Editing a minibinder against lupin acyl-coenzyme A thioesterase 13

A phenylalanine on an accessible strand marked this site on acyl-coenzyme A thioesterase 13 from Lupinus, offering a binder both an aromatic ring to lean on and a backbone to pair with. All structures and binding effects described here were computed, not measured.

Target sequence: MDDPSNVELNEIVTRDIEDGNVGDEFAASSLKGIRVIKAHKGFILCDFIVHNQVSDENGNWHVGAIATLVDIIGSTVSYTFTSYHQVTVDFSISYYSTAKVQEEVEVEAKVIGKKEKLSAAIVEIRKKENGELVALGKLWFSSTIRAAQPSKL

Starting minibinder: MKRIVYEIPPENSNGIYPELPKGKVVPFYIPGFSKSPVVVILDLDDDDNIIHLRIKPAELVKDIEGIIKVTEEDQKKIKEKAKKFFKQ

Predicted complex (target, then binder):
């Protein structure tokens, strides 16, 4: 049975993501138009349509914008699990393919494990049309170093 | 495969903007790293496309040959270039 405070947290993070209350102006721009389809403890599923503002000169979803999205969603899924912000201590992305302007992708984030005071999340991005893998992000967080204040996700 | 490694000075909640070969700027936003320097490791294919990116606190990385130290002033310039890229 979910703790009532966890339900409220999931609703807050959903609103923050969709309203652009994340990080700085780069983070907000990178996630503009994102929709949270499902959010619960340790899991977030989003739909995102690649728009011109996050595309490079060839019309491909900018690798830096992808990295920003992965970091925000991956950190947020960790926050839904722990109920407090942690410090990222390892961040990696493998890029497998590109997505073009107006293509829709599905972003799936989940907490995948813990080891001592470390926790881990994975963020998988696939084209919604055919399931083609675009990128795979892996994040490790430390609970021994905490944010000084609740941050913009 | 080529590898480029940057050490980037502390920046709380701001992105990391390493410059690729050929002068391109790739803006990143990496909140969550505290006020410590980070190391950014980029793996490139033969066409200079990024295929893998990794970021770690510098204190967790021992002696890496060829590391490029980015100054706070350089990071500020790169950040301004990145702002132009996202403002359309």
């Amino acid at each position: 049975m979910d703790d009532p405070s966890n339900v409220e947290l999931n609703e807050i993070v959903t609103r923050d993501i969709e309203d652009g209350n994340v990080g700085d102006e780069f983070a907000a721009s990178s996630l503009k138009g994102i929709r949270v389809i499902k959010a619960h403890k340790g899991f977030i599923l989003c739909d995102f349509i690649v728009h011109n503002q996050v595309s490079d000169e060839n019309g491909n979803w900018h690798v830096g914008a992808i990295a920003t999205l992965v970091d925000i969603i991956g950190s947020t899924v960790s926050y839904t699990f722990t109920s407090y912000h942690q410090v990222t201590v390892d961040f990696s992305i493998s890029y497998y393919s590109t997505a073009k302007v107006q293509e829709e992708v599905e972003v799936e984030a989940k907490v995948i494990g813990k080891k001592e005071k470390l926790s881990a999340a994975i963020v998988e991005i696939r084209k919604k049309e055919n399931g083609e893998l675009v990128a795979l992000g892996k994040l490790w967080f430390s609970s021994t170093i905490r944010a000084a204040q609740p941050s913009k996700l | 495969m080529k590898r480029i490694v940057y050490e980037i000075p502390p920046e709380n909640s701001n992105g990391i903007y390493p410059e690729l070969p050929k002068g391109k700027v790739v803006p990143f936003y990496i909140p969550g790293f505290s006020k410590s320097p980070v190391v950014v490791i980029l793996d490139l294919d033969d066409d200079d496309n990024i295929i893998h990116l990794r970021i770690k606190p510098a204190e967790l990385v021992k002696d890496i040959e060829g590391i490029i130290k980015v100054t706070e002033e350089d990071q500020k310039k790169i950040k301004e270039k990145a702002k132009k890229f996202f403002k359309q």

In the starting model, binder residues 51 to 56 formed a strand that hydrogen-bonded to the backbone of that residue, target Phe91, and of target Ile93 and Tyr95. A binder loop, residues 26 to 33, lay across the neighbouring target helices, while binder Phe85 and Phe86 met target His62 and Phe26, respectively. Each mutant was made from the working design, the best binder up to that point.

1. Changing proline 31 to glutamate left the modelled interaction about the same. The proline ring had rested against target Asp71 and Ile72, whereas the glutamate used its backbone to hydrogen-bond to that aspartate. A polar contact may have offset the lost packing. The edit was not kept.

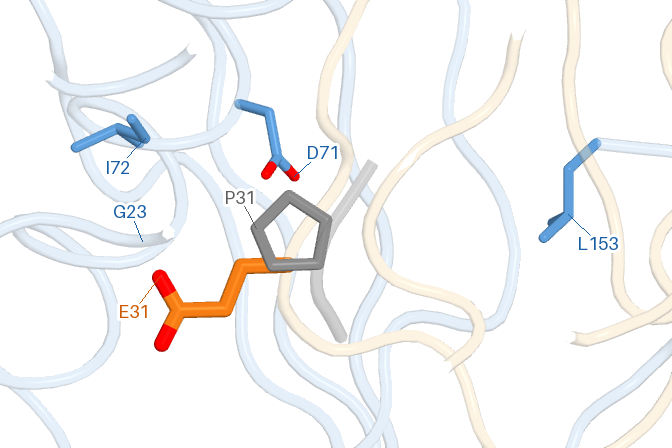
Proline 31 to glutamate, with the old side chain in gray, the new one in orange and target residues, including Asp71 and Ile72, in blue. Only one of the repeated predictions is pictured each time, with dashes for its possible hydrogen bonds; the description keeps to bonds found in a majority of the models.

2. Valine 26 to serine, tyrosine 29 to asparagine and leucine 53 to serine together weakened the modelled interaction. Binder Ser26 only grazed target His62, Asn29 lacked the tyrosine's broad contact with target Gly23, Asp24, Ala27, Thr68 and Ile72, and Ser53 no longer reached target Phe91. Backbone hydrogen bonds to target Thr68 and Ile93 survived, suggesting that the cost lay in side-chain packing, though no single edit could be blamed.

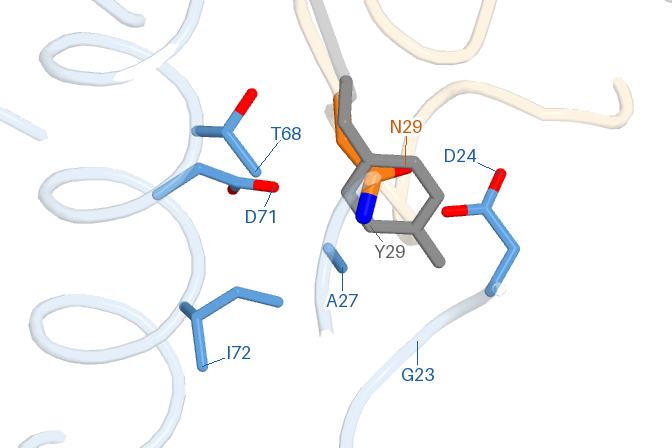
Tyrosine 29 to asparagine, with target Gly23, Asp24, Ala27, Thr68 and Ile72.

3. With leucine 53 changed to methionine, the modelled interaction grew stronger. The backbone bond to target Ile93 stayed, while the side chain moved its packing from target Phe91 to Ile93. Flexible methionine may have settled more easily on this hydrophobic surface, although leucine had also reached target Ile93 in the first mutant without a net gain. This mutant became the working design.

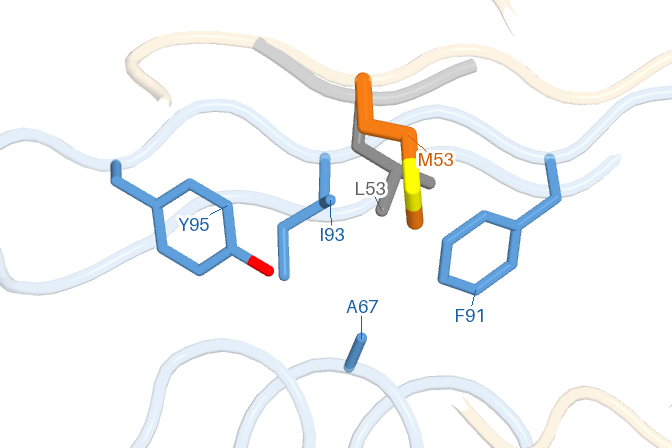
Leucine 53 to methionine, among target Ala67, Phe91, Ile93 and Tyr95.

4. Isoleucine 51 to methionine, isoleucine 55 to glutamate and phenylalanine 86 to methionine made the modelled interaction far weaker. The binder could not be placed reliably, so its new contacts were unknown. Binder Ile51 had paired with target Tyr95, Ile55 had both paired with and covered target Phe91, and Phe86 had touched target Phe26. A charge beside the target's Phe91 ring was a plausible cause, but it was not tested alone.

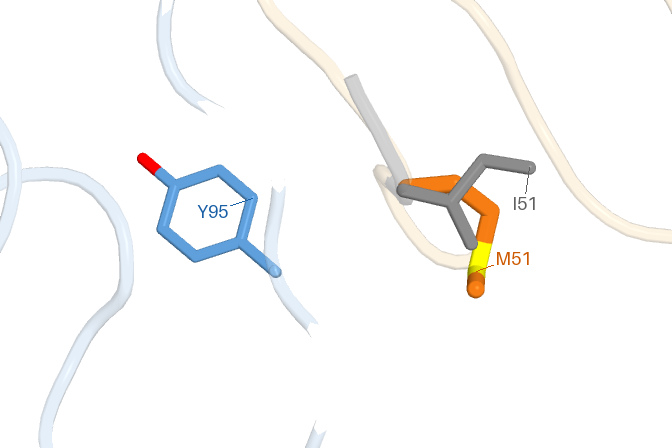
Isoleucine 51 to methionine beside target Tyr95, with the mutant laid onto the earlier design's pose.

5. Combining phenylalanine 28 to tryptophan, tyrosine 29 to isoleucine and phenylalanine 86 to serine gave a weaker modelled interaction. Binder Trp28 kept target Gly64 but lost Ala67, binder Ile29 lost target Asp24, and binder Ser86 still touched target Phe26. The binder's unedited Ile30 also came away from target Ala67 and Asp71, so the reshaped loop probably fitted the helix less well.

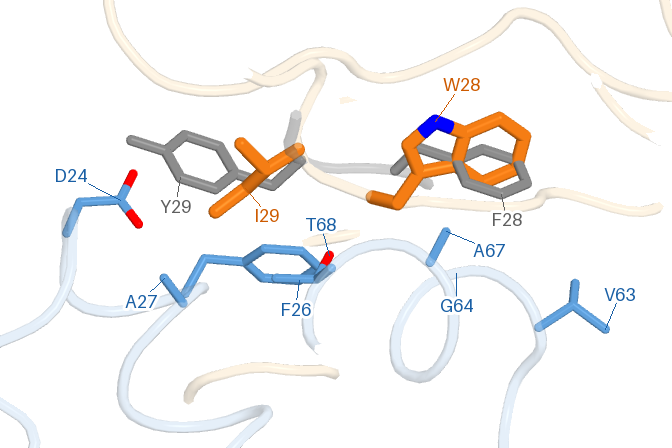
Tyrosine 29 to isoleucine and phenylalanine 28 to tryptophan, with target Asp24, Phe26, Gly64, Ala67 and Thr68.

6. Lysine 24 to tyrosine weakened the modelled interaction. The lysine had formed a salt bridge with target Glu57 at the start but had no lasting partner in the working design, and the tyrosine merely brushed target Asp56 and His62. Nearby binder residues gained some contacts, but binder Tyr29 lost its packing against target Phe26 and Thr68. The harm may therefore have been indirect, passed along the loop.

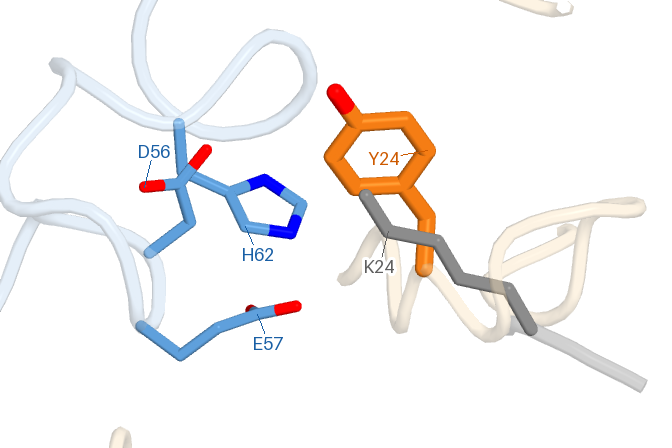
Lysine 24 to tyrosine, near target Asp56, Glu57 and His62.

7. After the edit of isoleucine 51 to threonine, the modelled interaction was essentially unchanged. Both residues made the same backbone hydrogen bond with target Tyr95. Threonine shares isoleucine's branched, strand-friendly shape, which probably sufficed where the contact ran through the main chain. The working design retained isoleucine.

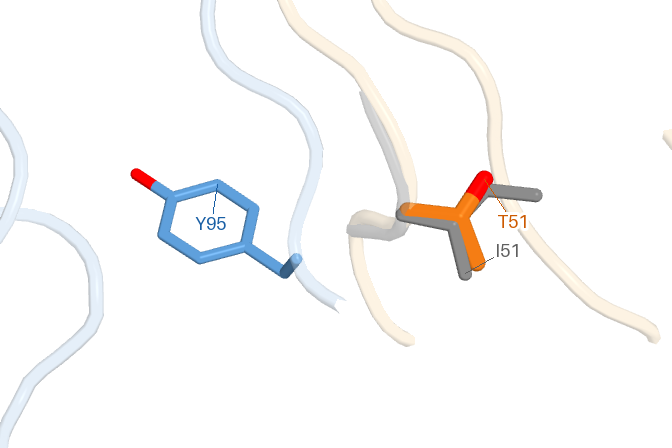
Isoleucine 51 to threonine, next to target Tyr95.

8. A mutant carrying phenylalanine 33 to histidine, isoleucine 51 to arginine and lysine 56 to arginine had a weaker modelled interaction. Binder Phe33 had lain against target Thr88, Val89 and Phe91, but the more polar histidine found no stable contact, and the binder shifted. Binder Arg51 preserved the backbone bond to target Tyr95, and Arg56 gained a salt bridge with target Asp90. Lost hydrophobic packing may have outweighed that new charge pair.

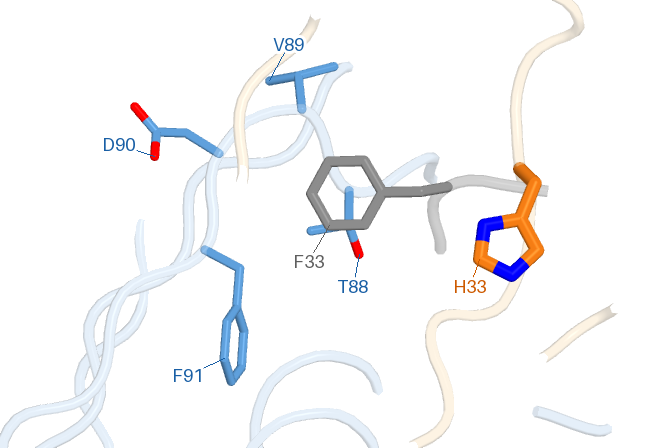
Phenylalanine 33 to histidine, with target Thr88, Val89, Asp90 and Phe91.

9. Glutamine 88 to asparagine made no appreciable difference to the modelled interaction. Neither amide, at the very end of the binder, held on to the target, so shortening the side chain presumably had little to disturb. The edit was set aside.

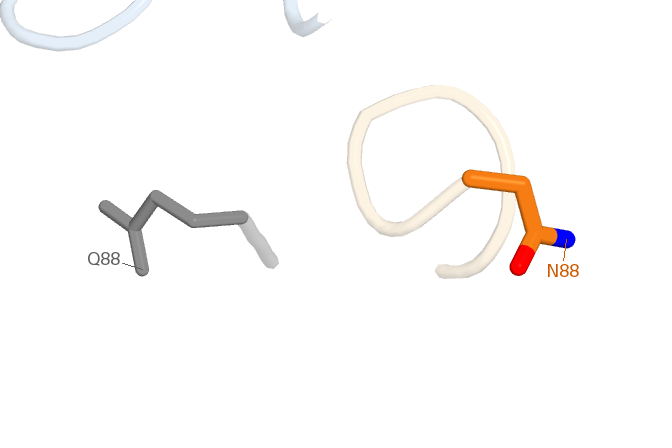
Glutamine 88 to asparagine, with the old binder laid onto the new pose and no target residue near enough to draw.

10. When phenylalanine 28 was changed to tyrosine, the modelled interaction stayed about level. The ring kept target Ala67 and exchanged target Gly64 for Thr68 and Phe91, while binder Ile30 lost its contact with target Ala67. The added hydroxyl seemed to redistribute packing without improving it, and the edit was not carried forward.

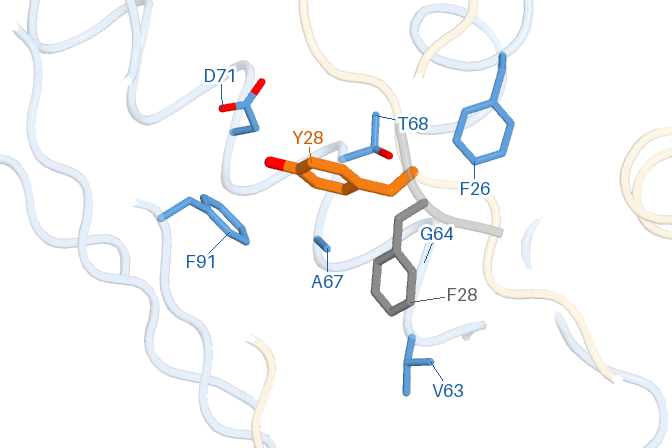
Phenylalanine 28 to tyrosine, among target Gly64, Ala67, Thr68 and Phe91.

11. Histidine 52 to leucine, methionine 53 to glutamate and phenylalanine 85 to methionine left the modelled interaction weaker. Binder Leu52 touched target Ser94 but could not reproduce the histidine's hydrogen bonds to that serine and the backbone of target Ile93. Binder Glu53 kept its strand pairing but traded packing on target Ile93 for a hydrogen bond to target Tyr95, and binder Met85 fell away from target His62. Any of these losses could have contributed.

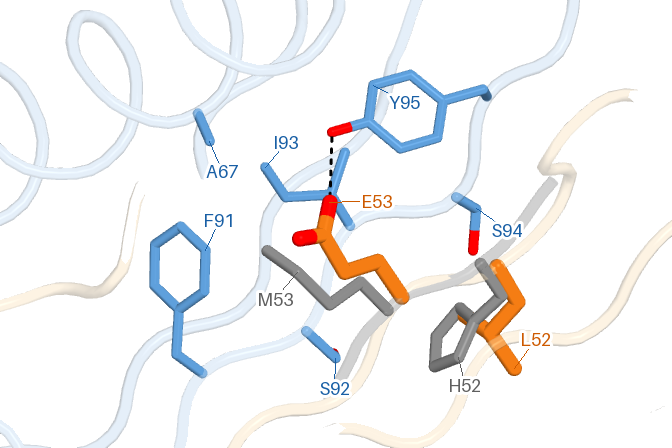
Methionine 53 to glutamate and histidine 52 to leucine, along target Phe91 to Tyr95.

12. With tyrosine 29 to leucine, phenylalanine 33 to tyrosine and leucine 60 to phenylalanine, the modelled interaction weakened. Binder Leu29 retained most of the tyrosine's contacts but lost target Asp24. Binder Tyr33 only skimmed the target strand and no longer met its Phe91, perhaps because a hydroxyl suited that patch poorly. Binder Phe60 gave up a faint contact with target Val89. The effects could not be separated.

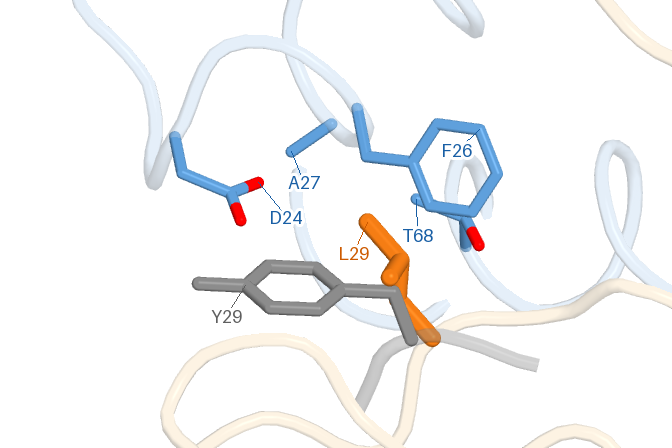
Tyrosine 29 to leucine, with target Asp24, Phe26, Ala27 and Thr68.

13. Phenylalanine 85 to histidine kept the modelled interaction much as it was. The new residue lost the phenylalanine's contact with target His62, but neighbouring binder Phe86 took it up, and binder Leu60 reached target Gln149. Such compensation may explain the tolerance. The working design did not change.

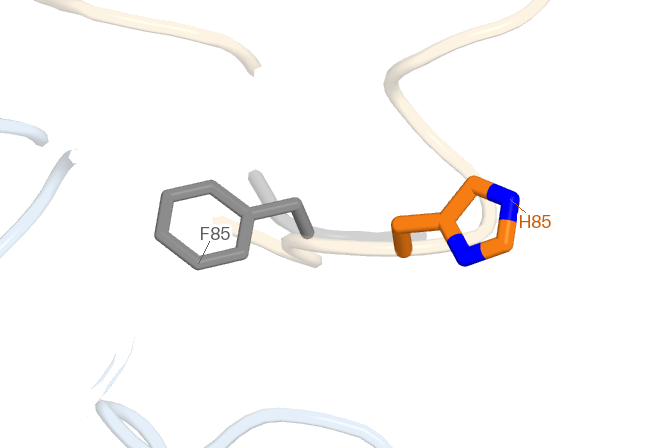
Phenylalanine 85 to histidine, with the old binder laid onto the new pose and no target residue within drawing range.

14. Proline 10 to leucine, phenylalanine 28 to isoleucine and methionine 53 back to leucine strengthened the modelled interaction. Binder position 10 had no persistent target contact before or after. Binder Ile28 kept target Ala67 but not Gly64, and binder Leu53 held target Ile93 as methionine had. Some packing by binder Pro27 and Ile30 disappeared, so the contacts did not explain the gain. All three edits entered the working design.

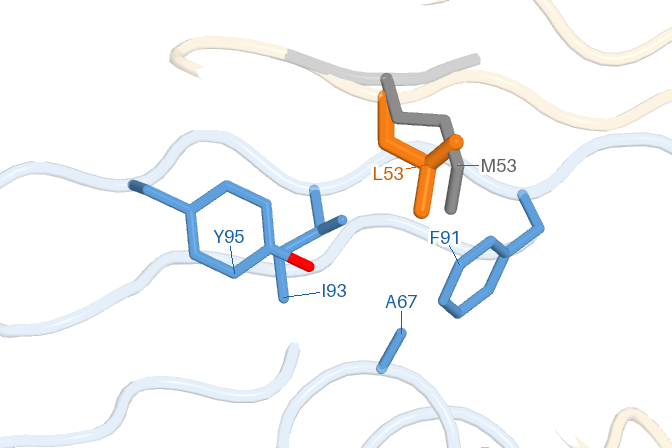
Methionine 53 to leucine, among target Ala67, Phe91, Ile93 and Tyr95.

15. Changing valine 26 to alanine made the modelled interaction far weaker. Valine had pressed against target His62, which alanine scarcely reached. Despite new contacts elsewhere, binder Tyr29 lost target Phe26, and binder Gly32 lost backbone hydrogen bonds to target Asp71 and Thr88. The branched valine probably helped to seat the loop, consistent with the weakening of the second mutant, which also had a small residue here. Valine was retained.

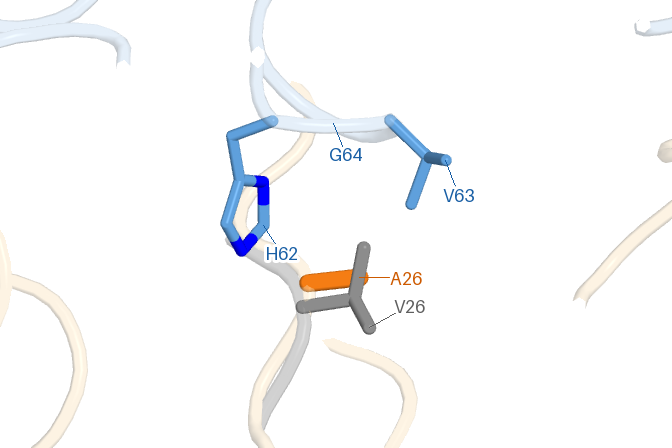
Valine 26 to alanine, beside target His62, Val63 and Gly64.

The best design overall was mutant 14, whose modelled interaction was far stronger than the starting binder's and whose interface was predicted with confidence. Because position 53 had returned to leucine, it differed from the start only by proline 10 to leucine and phenylalanine 28 to isoleucine, neither of which was tested alone.

Final sequence: MKRIVYEIPLENSNGIYPELPKGKVVPIYIPGFSKSPVVVILDLDDDDNIIHLRIKPAELVKDIEGIIKVTEEDQKKIKEKAKKFFKQ

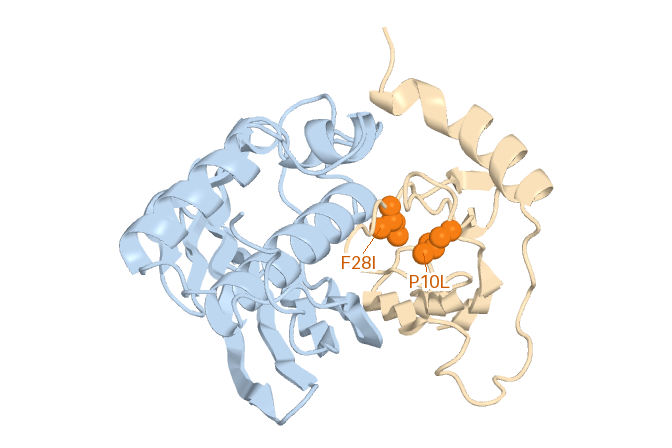
The whole final complex, with the target in pale blue, the binder in pale orange and side chains that differ from the start as orange spheres.

For this target, the predictions favored a binder strand paired through positions 51, 53 and 55 with target Tyr95, Ile93 and Phe91. Binder position 51 accepted isoleucine or threonine, while the stronger designs had leucine or methionine at 53 and isoleucine at 55. Between these, binder His52 supplied hydrogen bonds, and binder Arg54, never edited, formed a salt bridge with target Asp90.

In the binder loop, the clearest predicted preference was for valine over alanine at 26, against target His62. Position 28 accommodated phenylalanine or tyrosine against target Ala67 and held isoleucine in the best design, alongside the unexplained leucine at 10. The predictions also favored keeping binder Tyr29 across the target helices and binder Phe33 against target Phe91, although that evidence came from combined edits. They argued against shrinking binder position 26 or placing tyrosine at 24 and, less certainly, against polar or charged replacements at the hydrophobic positions 33, 53 and 55.